Nanobody variants against the ribonuclease E inhibitor RraB

A surface that mixes carboxylates with nonpolar side chains poses a chemical problem: a binder has to cover the greasy parts without leaving charged groups stripped of water and unpaired. The site on this target, the ribonuclease E inhibitor RraB from Bacillaceae, offered such a mixture across helices, strands and loops.

Target sequence: MFFKKRKFPRDEDGDVLHALDKYGCDFSVEQTVEFVIDVPNEISGIQVLEVLKTEGYRCELDHDEEEEMWTVYCFNDMMLTYEGIVEIQNKLRDLVHPLDGEIDGWGVGLEE

Starting nanobody: QVQLVESGGGLVQPGGSLRLSCAASGFTISSYWMTWVRQAPGKGPEWIATISNSDYEFYADSTKGRFTISRDNAKNTLYLQMTSLKPEDTALYYCARNRGFTLFAPAYAYRGPGTQVTVSS

Co-folded model of the target and the binder:
């Protein structure tokens, strides 16, 4: 029987991991994964930044002045695994939700 | 002011074709990674396709060879050409501006209100 060999669950995180695999991303080494957290204003952003830094995460607060949007980027060097991506997102969500932060997804930078 | 406005949706029969457009204003579409996402009733959002600022194209497995993402930089417009449409493709389709050079984000930074595609006999 001829199958496409899909290693990841068929959900949003799994679809992205599958696309990275098809693109030729190297899963045998750590990648810098960028998790995106939306915050409603600067005060929430600073609070999220402080909490995440206290937990040992490397993160940055960004302000899109044209759109009045505030975003915290949380960077984690990790092996790309479905379970790891889900685990980190769940942990981050628990930390930021009380501060009005919402996880907006994740990505891996790809060289052009 | 950054704005994305989708159009081109509608009712189409199974096996049909449709081209969605996403007109961008307030920014230069060629400078960003751009994404199509769809959301069917009662389901979470589903990533469909992304085009990089260098025109590399990424596709979800569910659209396997049926959808093509493209853009016209002169018109500042993103496209999704859909062919061989199935009832399972019924959803609200919207475009989004990706943050940075990431393959995936539900790009809440910017998205349009969406355009409805309904595939039914």
């Amino acid at each position: 029987m001829f199958f496409k060999k899909r290693k990841f669950p068929r959900d949003e995180d799994g679809d992205v991991l599958h696309a990275l695999d098809k693109y030729g991303c190297d899963f045998s080494v750590e990648q810098t994964v960028e998790f995106v957290i939306d915050v409603p204003n600067e005060i929430s952003g600073i609070q999220v930044l402080e909490v995440l830094k206290t937990e040992g995460y490397r993160c940055e607060l960004d302000h899109d002045e044209e759109e009045e949007m505030w975003t915290v980027y949380c960077f984690n060097d990790m092996m790309l695994t479905y379970e790891g991506i889900v685990e980190i997102q769940n942990k981050l969500r628990d930390l930021v939700h009380p501060l009005d932060g919402e996880i907006d997804g994740w990505g891996v930078g790809l060289e052009e | 002011q950054v704005q994305l406005v989708e159009s081109g949706g509608g009712l189409v029969q199974p096996g049909g074709s449709l081209r969605l457009s996403c007109a961008a204003s307030g920014f230069t579409i060629s400078s960003y990674w751009m994404t199509w996402v769809r959301q069917a009733p009662g389901k979470g959002p589903e990533w469909i396709a992304t085009i990089s600022n260098s025109d590399y194209e990424f596709y979800a497995d569910s659209t396997k060879g049926r959808f093509t993402i493209s853009r016209d930089n002169a018109k500042n417009t993103l496209y999704l050409q859909m062919t061989s449409l199935k009832p399972e493709d019924t959803a609200l389709y919207y475009c989004a501006r990706n943050r940075g050079f990431t393959l995936f984000a539900p790009a809440y930074a910017y998205r349009g209100p969406g355009t409805q595609v309904t595939v039914s006999s």

All structures and outcomes here were computed predictions, not laboratory measurements. Numbering runs sequentially along each chain, not by an antibody scheme. Each round mutated the best nanobody so far, called the running best.

Round 1 tested p.Ser54Tyr in CDR2. The predicted outcome was a loss of affinity, and serine stayed. It had made no consistent target contact, and the tyrosine variant could not be placed reliably, so the cause remained unclear.

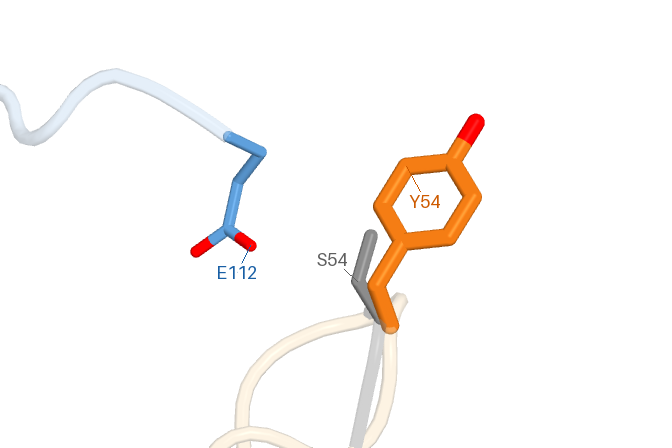
Close-up of p.Ser54Tyr laid onto the earlier pose, with the old side chain gray, the new one orange and target Glu112 blue. Here and below, any dashes link polar atoms that lie close in one sampled model; some don't hold up in repeat predictions, and the text doesn't count them.

In round 2, p.Ala107Gly in CDR3 was predicted to give a better binder and became the running best. Both residues only grazed target Asp104, but the pose shifted. Glycine's backbone freedom may have let the loop settle differently.

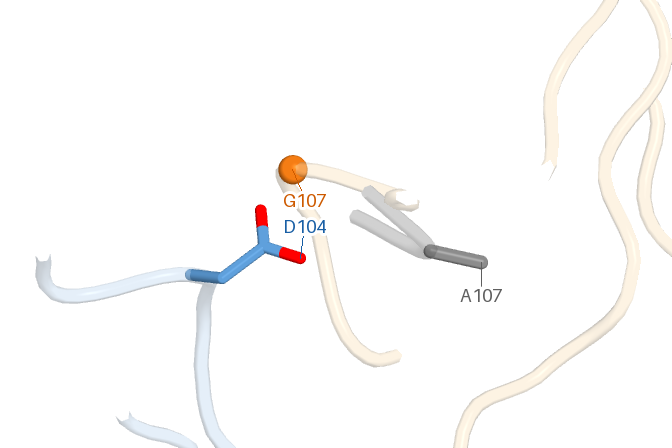
The p.Ala107Gly mutation near target Asp104, with the old binder laid onto the new pose.

Relative to the running best, p.Pro106Gly in round 3 made a far better binder in the model and was kept. Proline had rested against target Glu12, whereas glycine only brushed Glu12, Asp104 and Gly105. The gains lay elsewhere in CDR3: binder Phe104 met target Gly105, binder Ala109 met target Met69, and the backbone of binder Gly107 hydrogen-bonded to target Asp104. Removing the rigid ring probably helped these neighbours reach the target's strands.

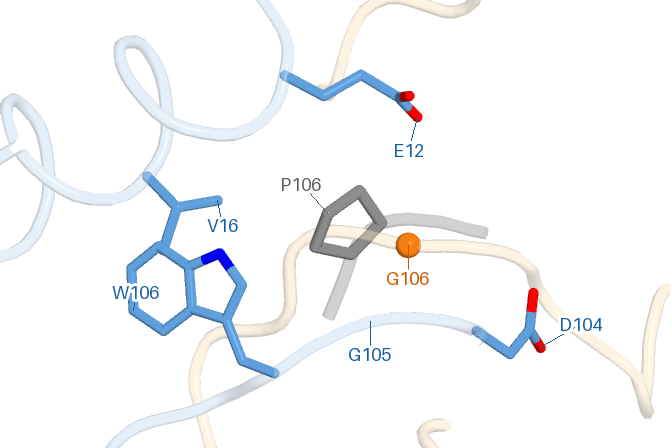
The p.Pro106Gly mutation with target Glu12, Asp104 and Gly105.

Once p.Phe104Asn + p.Gly106His was made in round 4, the predicted interaction was severely undermined, and both were dropped. Binder Phe104 had lain against target Val36, Gly105 and Trp106, and the variant had no dependable pose. A small amide would plausibly cover that patch poorly, but the two CDR3 mutations could not be judged separately.

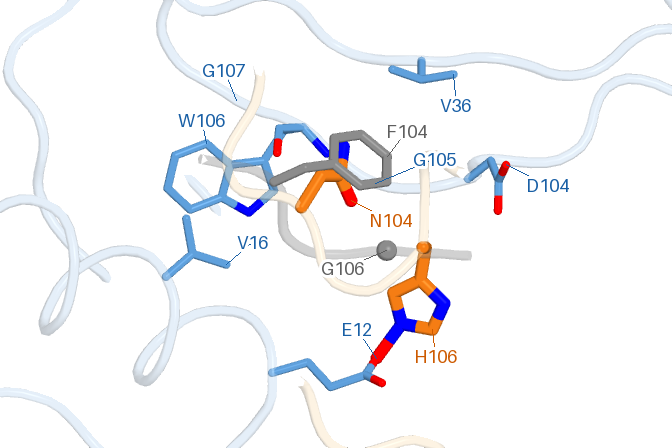
The p.Phe104Asn + p.Gly106His pair with target Glu12, Val36, Gly105 and Trp106.

Round 5 tested p.Ser54Lys + p.Phe104Val. The predicted outcome was a large loss of affinity, and neither was kept. Lysine replaced the hydrogen bond that serine by then made to target Glu112 with simple packing. Valine only skimmed target Val16, Trp106 and Gly107, giving up the ring's snug fit, and binder Gly107 lost a bond to target Asp104. Lost aromatic bulk was a likely cause, though not an isolated one.

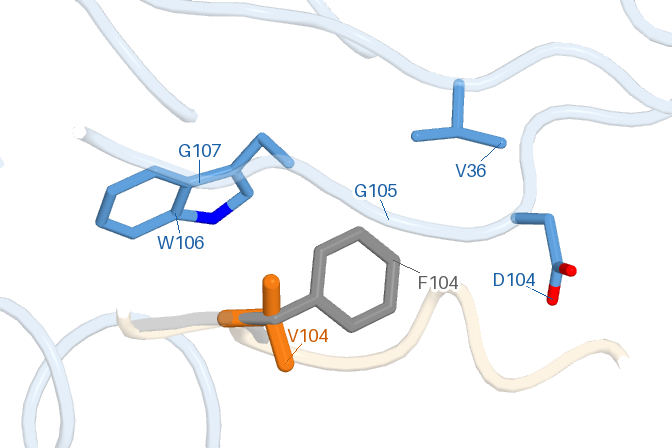
The p.Phe104Val mutation with target Val36 and Asp104 through Gly107.

In round 6, p.Gly106Asn was predicted to leave a far poorer binder than the running best, so glycine stayed. Asparagine leaned on target Glu12 and hydrogen-bonded to it, but bonds from binder Arg99 to target Thr71 and from binder Gly107 to target Asp104 disappeared. In this background, the new contact apparently came at the expense of the rest of the loop.

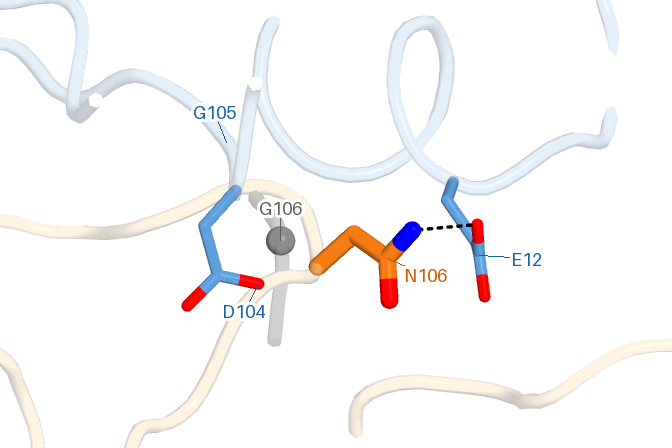
The p.Gly106Asn mutation with target Glu12, Asp104 and Gly105.

In round 7, p.Glu57Lys in CDR2 made a roughly equivalent binder in the model and was not adopted. Either side chain had only glancing contact with target Tyr23, which may be why reversing the charge mattered little. Binder Tyr110 lost its packing against target Asp64 without evident cost.

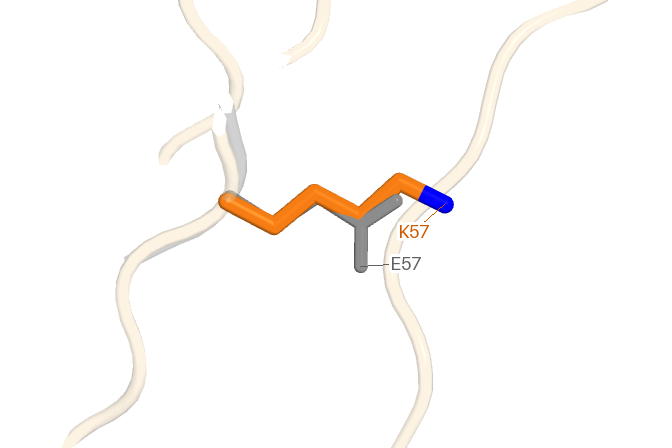
The p.Glu57Lys mutation, with no target residue near enough to draw.

With p.Ala105Met + p.Gly107Ser in round 8, the modelled interaction was greatly weakened, and both were discarded. Binder Ala105 had nestled against target Val16 and Trp106, pairing backbones with the latter. Methionine touched target Glu12 and Val16 but lost Trp106. Serine still bonded to target Asp104, though without glycine's backbone-to-backbone link. Either larger side chain could have pushed CDR3 off the strand.

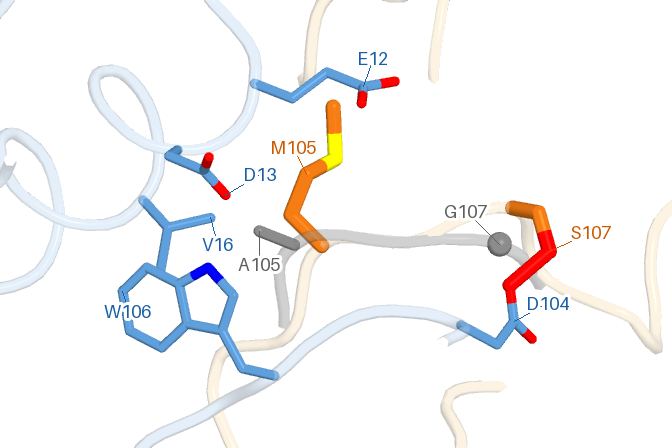
The p.Ala105Met + p.Gly107Ser pair with target Glu12, Val16, Asp104 and Trp106.

Round 9 tested p.Tyr56Arg + p.Gly100Thr. The predicted outcome was a gain of affinity, and both were carried forward. In CDR2, tyrosine's contacts with target Glu112 gave way to a hydrogen bond from arginine to the backbone of target Tyr23. In CDR3, threonine packed against target Glu34 and Tyr73, where glycine had hardly reached Glu34. Filling that gap may have helped, as may adding positive charge near an acidic target.

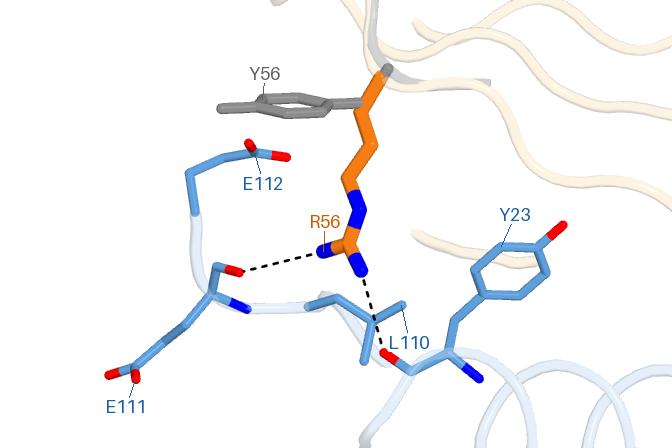
The p.Tyr56Arg mutation with target Tyr23, Leu110, Glu111 and Glu112.

Against the running best, p.Phe101Asp + p.Gly106Asn in round 10 was predicted to give a better binder, and both were retained. Binder position 101 scarcely met target Gly109 before or after. Binder Asn106 hydrogen-bonded to target Asp13 and, through its backbone, to Glu12. Framework Trp47 gained contacts with target Asp15 and Val16, while binder Gly107 lost its bonds to target Asp104. Asparagine had fared badly in round 6, so its value seemed to depend on binder Asp101, the round 9 mutations, or both.

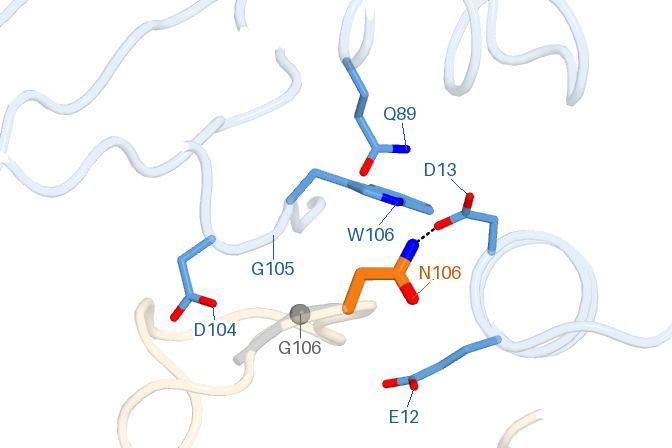
The p.Gly106Asn mutation with target Glu12, Asp13 and Asp104.

In round 11, the reversion p.Thr100Gly made a poorer binder in the model, so threonine stayed. Packing against target Glu34 and Tyr73 dwindled to a faint touch on Glu34, and binder Lys64 came near the like-charged target Lys22. This single change suggested that threonine contributed in its own right.

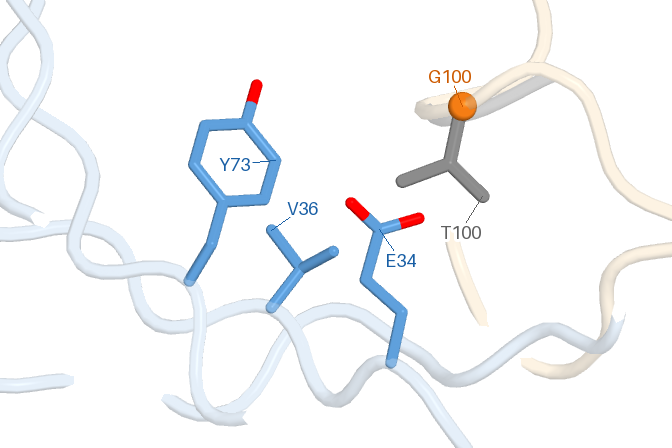
The p.Thr100Gly mutation with target Glu34, Val36 and Tyr73.

Once p.Phe104Pro was made in round 12, the predicted interaction was badly undermined, and it was rejected. Phenylalanine had covered target Val36 and the strand from Asp104 to Gly107, while proline merely grazed target Val16, Trp106 and Gly107. As with asparagine and valine, the replacement probably lacked the broad face needed to lie over this glycine-rich surface.

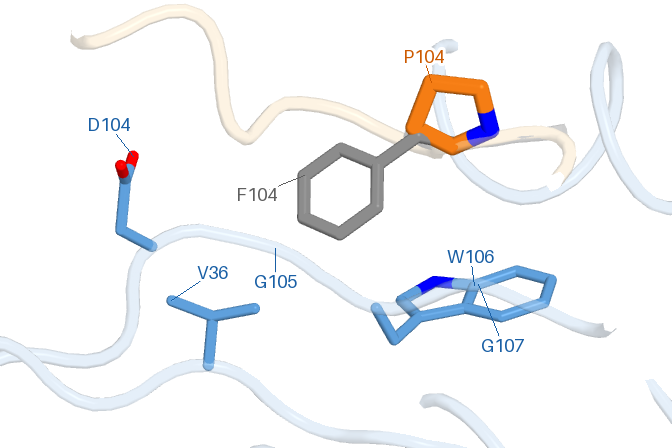
The p.Phe104Pro mutation with target Val36 and Asp104 through Gly107.

Round 13 tested p.Tyr108Arg in CDR3. The predicted outcome was essentially no change in affinity, and tyrosine stayed. Both residues bonded to target Asp104 through their backbone, which presumably made the side chain unimportant.

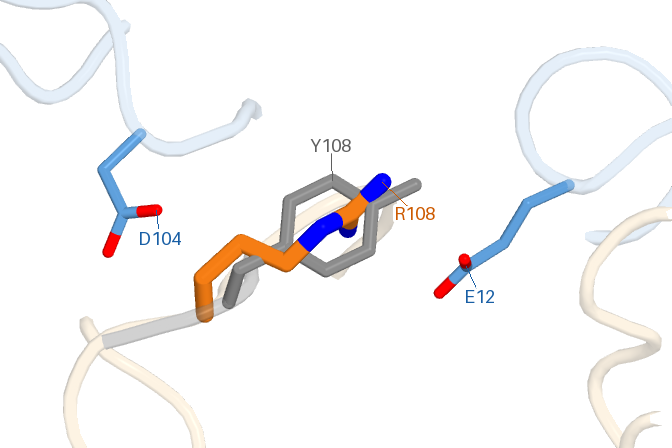
The p.Tyr108Arg mutation with target Glu12 and Asp104.

In round 14, p.Leu103Ile + p.Ala105Gly was predicted to leave a far poorer binder and was set aside. Leucine had packed against target Ala19, Leu20 and Leu110 and paired backbones with Val108. In a shifted pose, isoleucine only lay against target Gly107 and Val108, and glycine lost alanine's packing and backbone bond to target Trp106. Two CDR3 anchors loosened together, so neither could be singled out.

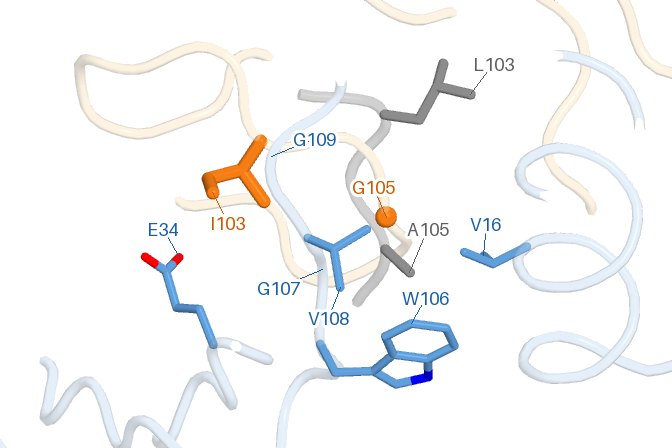
The p.Leu103Ile + p.Ala105Gly pair near target Val16 and Trp106 through Gly109, with the old binder laid onto the new pose.

Relative to the running best, p.Leu103Thr in round 15 made a poorer binder in the model and was not kept. Threonine touched target Gly109 and bonded to the backbone of target Leu110, but gave up Ala19 and Leu20. Binder Phe104 took over those two helix residues while losing target Val36 and Gly105. Leucine's nonpolar reach seemed to matter, since neither β-branched replacement met the helix.

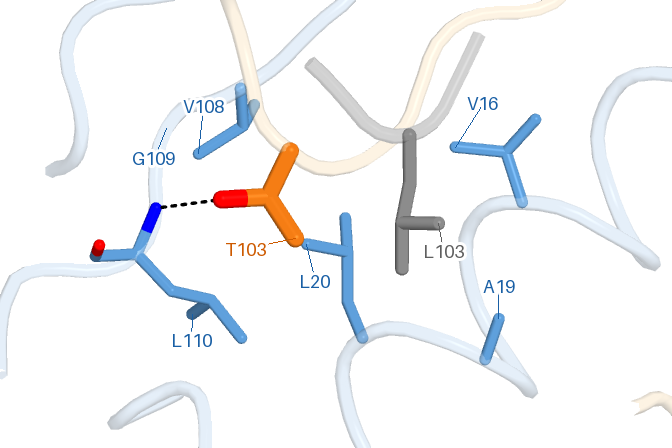
The p.Leu103Thr mutation with target Ala19, Leu20, Gly109 and Leu110.

With p.Ala105Gly alone in round 16, the modelled interaction was sharply weakened, and alanine stayed. Its packing against target Glu12, Val16 and Trp106 and its backbone bond to Trp106 gave way to faint contacts. This mutation therefore sufficed for a large predicted loss without the isoleucine of round 14. The methyl group probably seated the loop for backbone pairing.

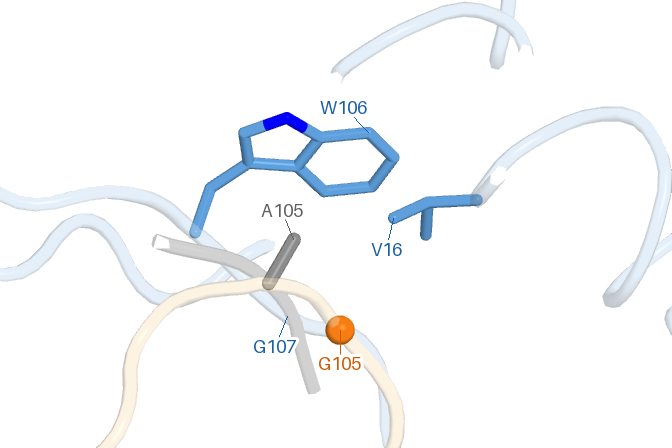
The p.Ala105Gly mutation near target Val16, Trp106 and Gly107, with the old binder laid onto the new pose.

Round 17 tested p.Gly26Ser + p.Tyr59Ile. Predicted affinity was about the same, and neither was adopted. Serine in CDR1 just brushed target Glu67. Position 59 in CDR2 kept its backbone hydrogen bonds to target Lys22 and Tyr23, which apparently did not require tyrosine.

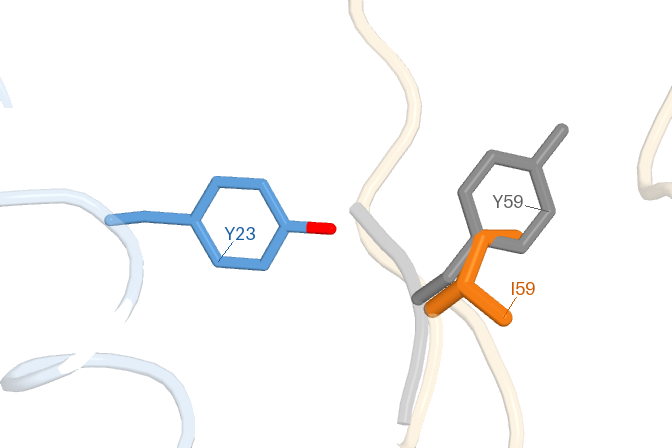
The p.Tyr59Ile mutation with target Tyr23.

In round 18, p.Asn106Asp was predicted to leave a poorer binder and was dropped. The hydrogen bonds to target Glu12 and Asp13 vanished, and the new carboxylate sat close to Glu12. Because the two side chains are similar in shape, charge repulsion was the likely cause.

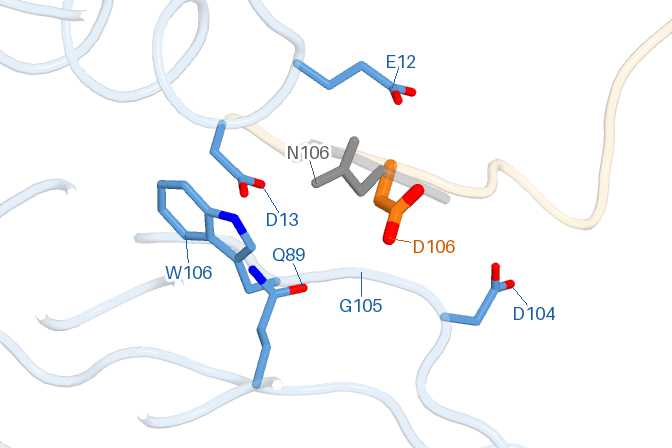
The p.Asn106Asp mutation with target Glu12, Asp13 and Asp104.

In round 19, p.Ser52Thr + p.Thr102Asp made a poorer binder in the model, leaving the running best unchanged. Threonine in CDR2 hardly reached target Glu112. Aspartate in CDR3 kept the packing against target Gly107 and Val108 and bonded to the backbone of Gly109, but approached target Glu34. Repulsion may have outweighed that bond, although the mutation was not tested alone.

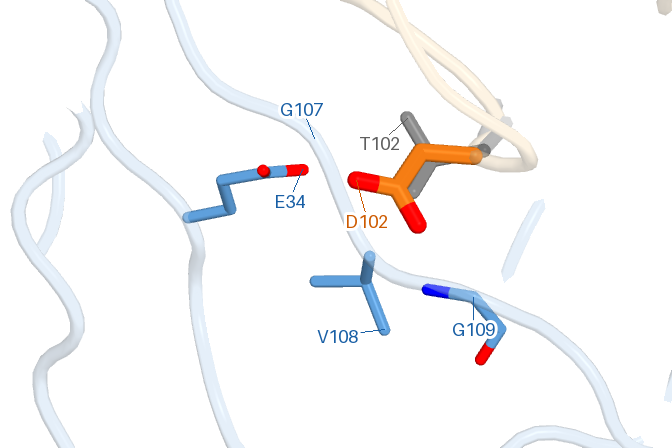
The p.Thr102Asp mutation with target Glu34 and Gly107 through Gly109.

The overall best was the round 10 design, predicted to bind far better than the start, with a confidently modelled interface. It carried p.Tyr56Arg + p.Gly100Thr + p.Phe101Asp + p.Pro106Asn + p.Ala107Gly.

Final nanobody: QVQLVESGGGLVQPGGSLRLSCAASGFTISSYWMTWVRQAPGKGPEWIATISNSDREFYADSTKGRFTISRDNAKNTLYLQMTSLKPEDTALYYCARNRTDTLFANGYAYRGPGTQVTVSS

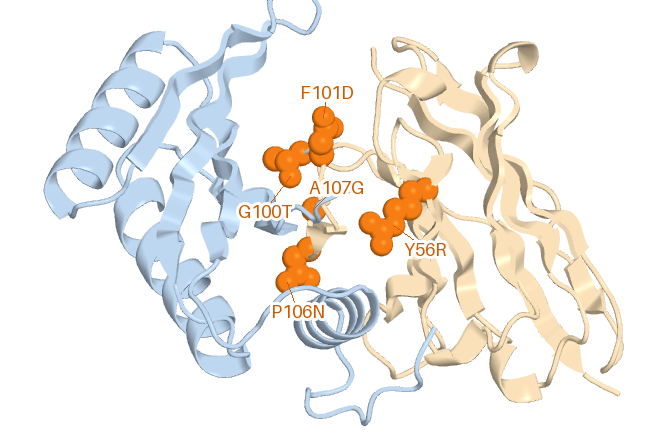
The whole final complex, with the target pale blue, the binder pale orange and side chains that differ from the start as orange spheres.

The predictions favored a CDR3 that paired its backbone with target Trp106 and Val108 and carried closely fitted nonpolar side chains. Binder Leu103 reached the target helix, aromatic Phe104 covered the strand and target Val36, and Ala105 supplied a methyl group against target Val16. Around this core, they favored threonine at binder position 100, glycine at 107 and probably an uncharged residue at 102. At 106, glycine outranked proline, and asparagine suited only the later background. Binder positions 57, 59 and 108, with marginal or backbone contacts, tolerated the replacements tried. The predictions argued against shrinking binder residues 103 to 105, probably against enlarging 105, and against placing a carboxylate beside target Glu12 or Glu34.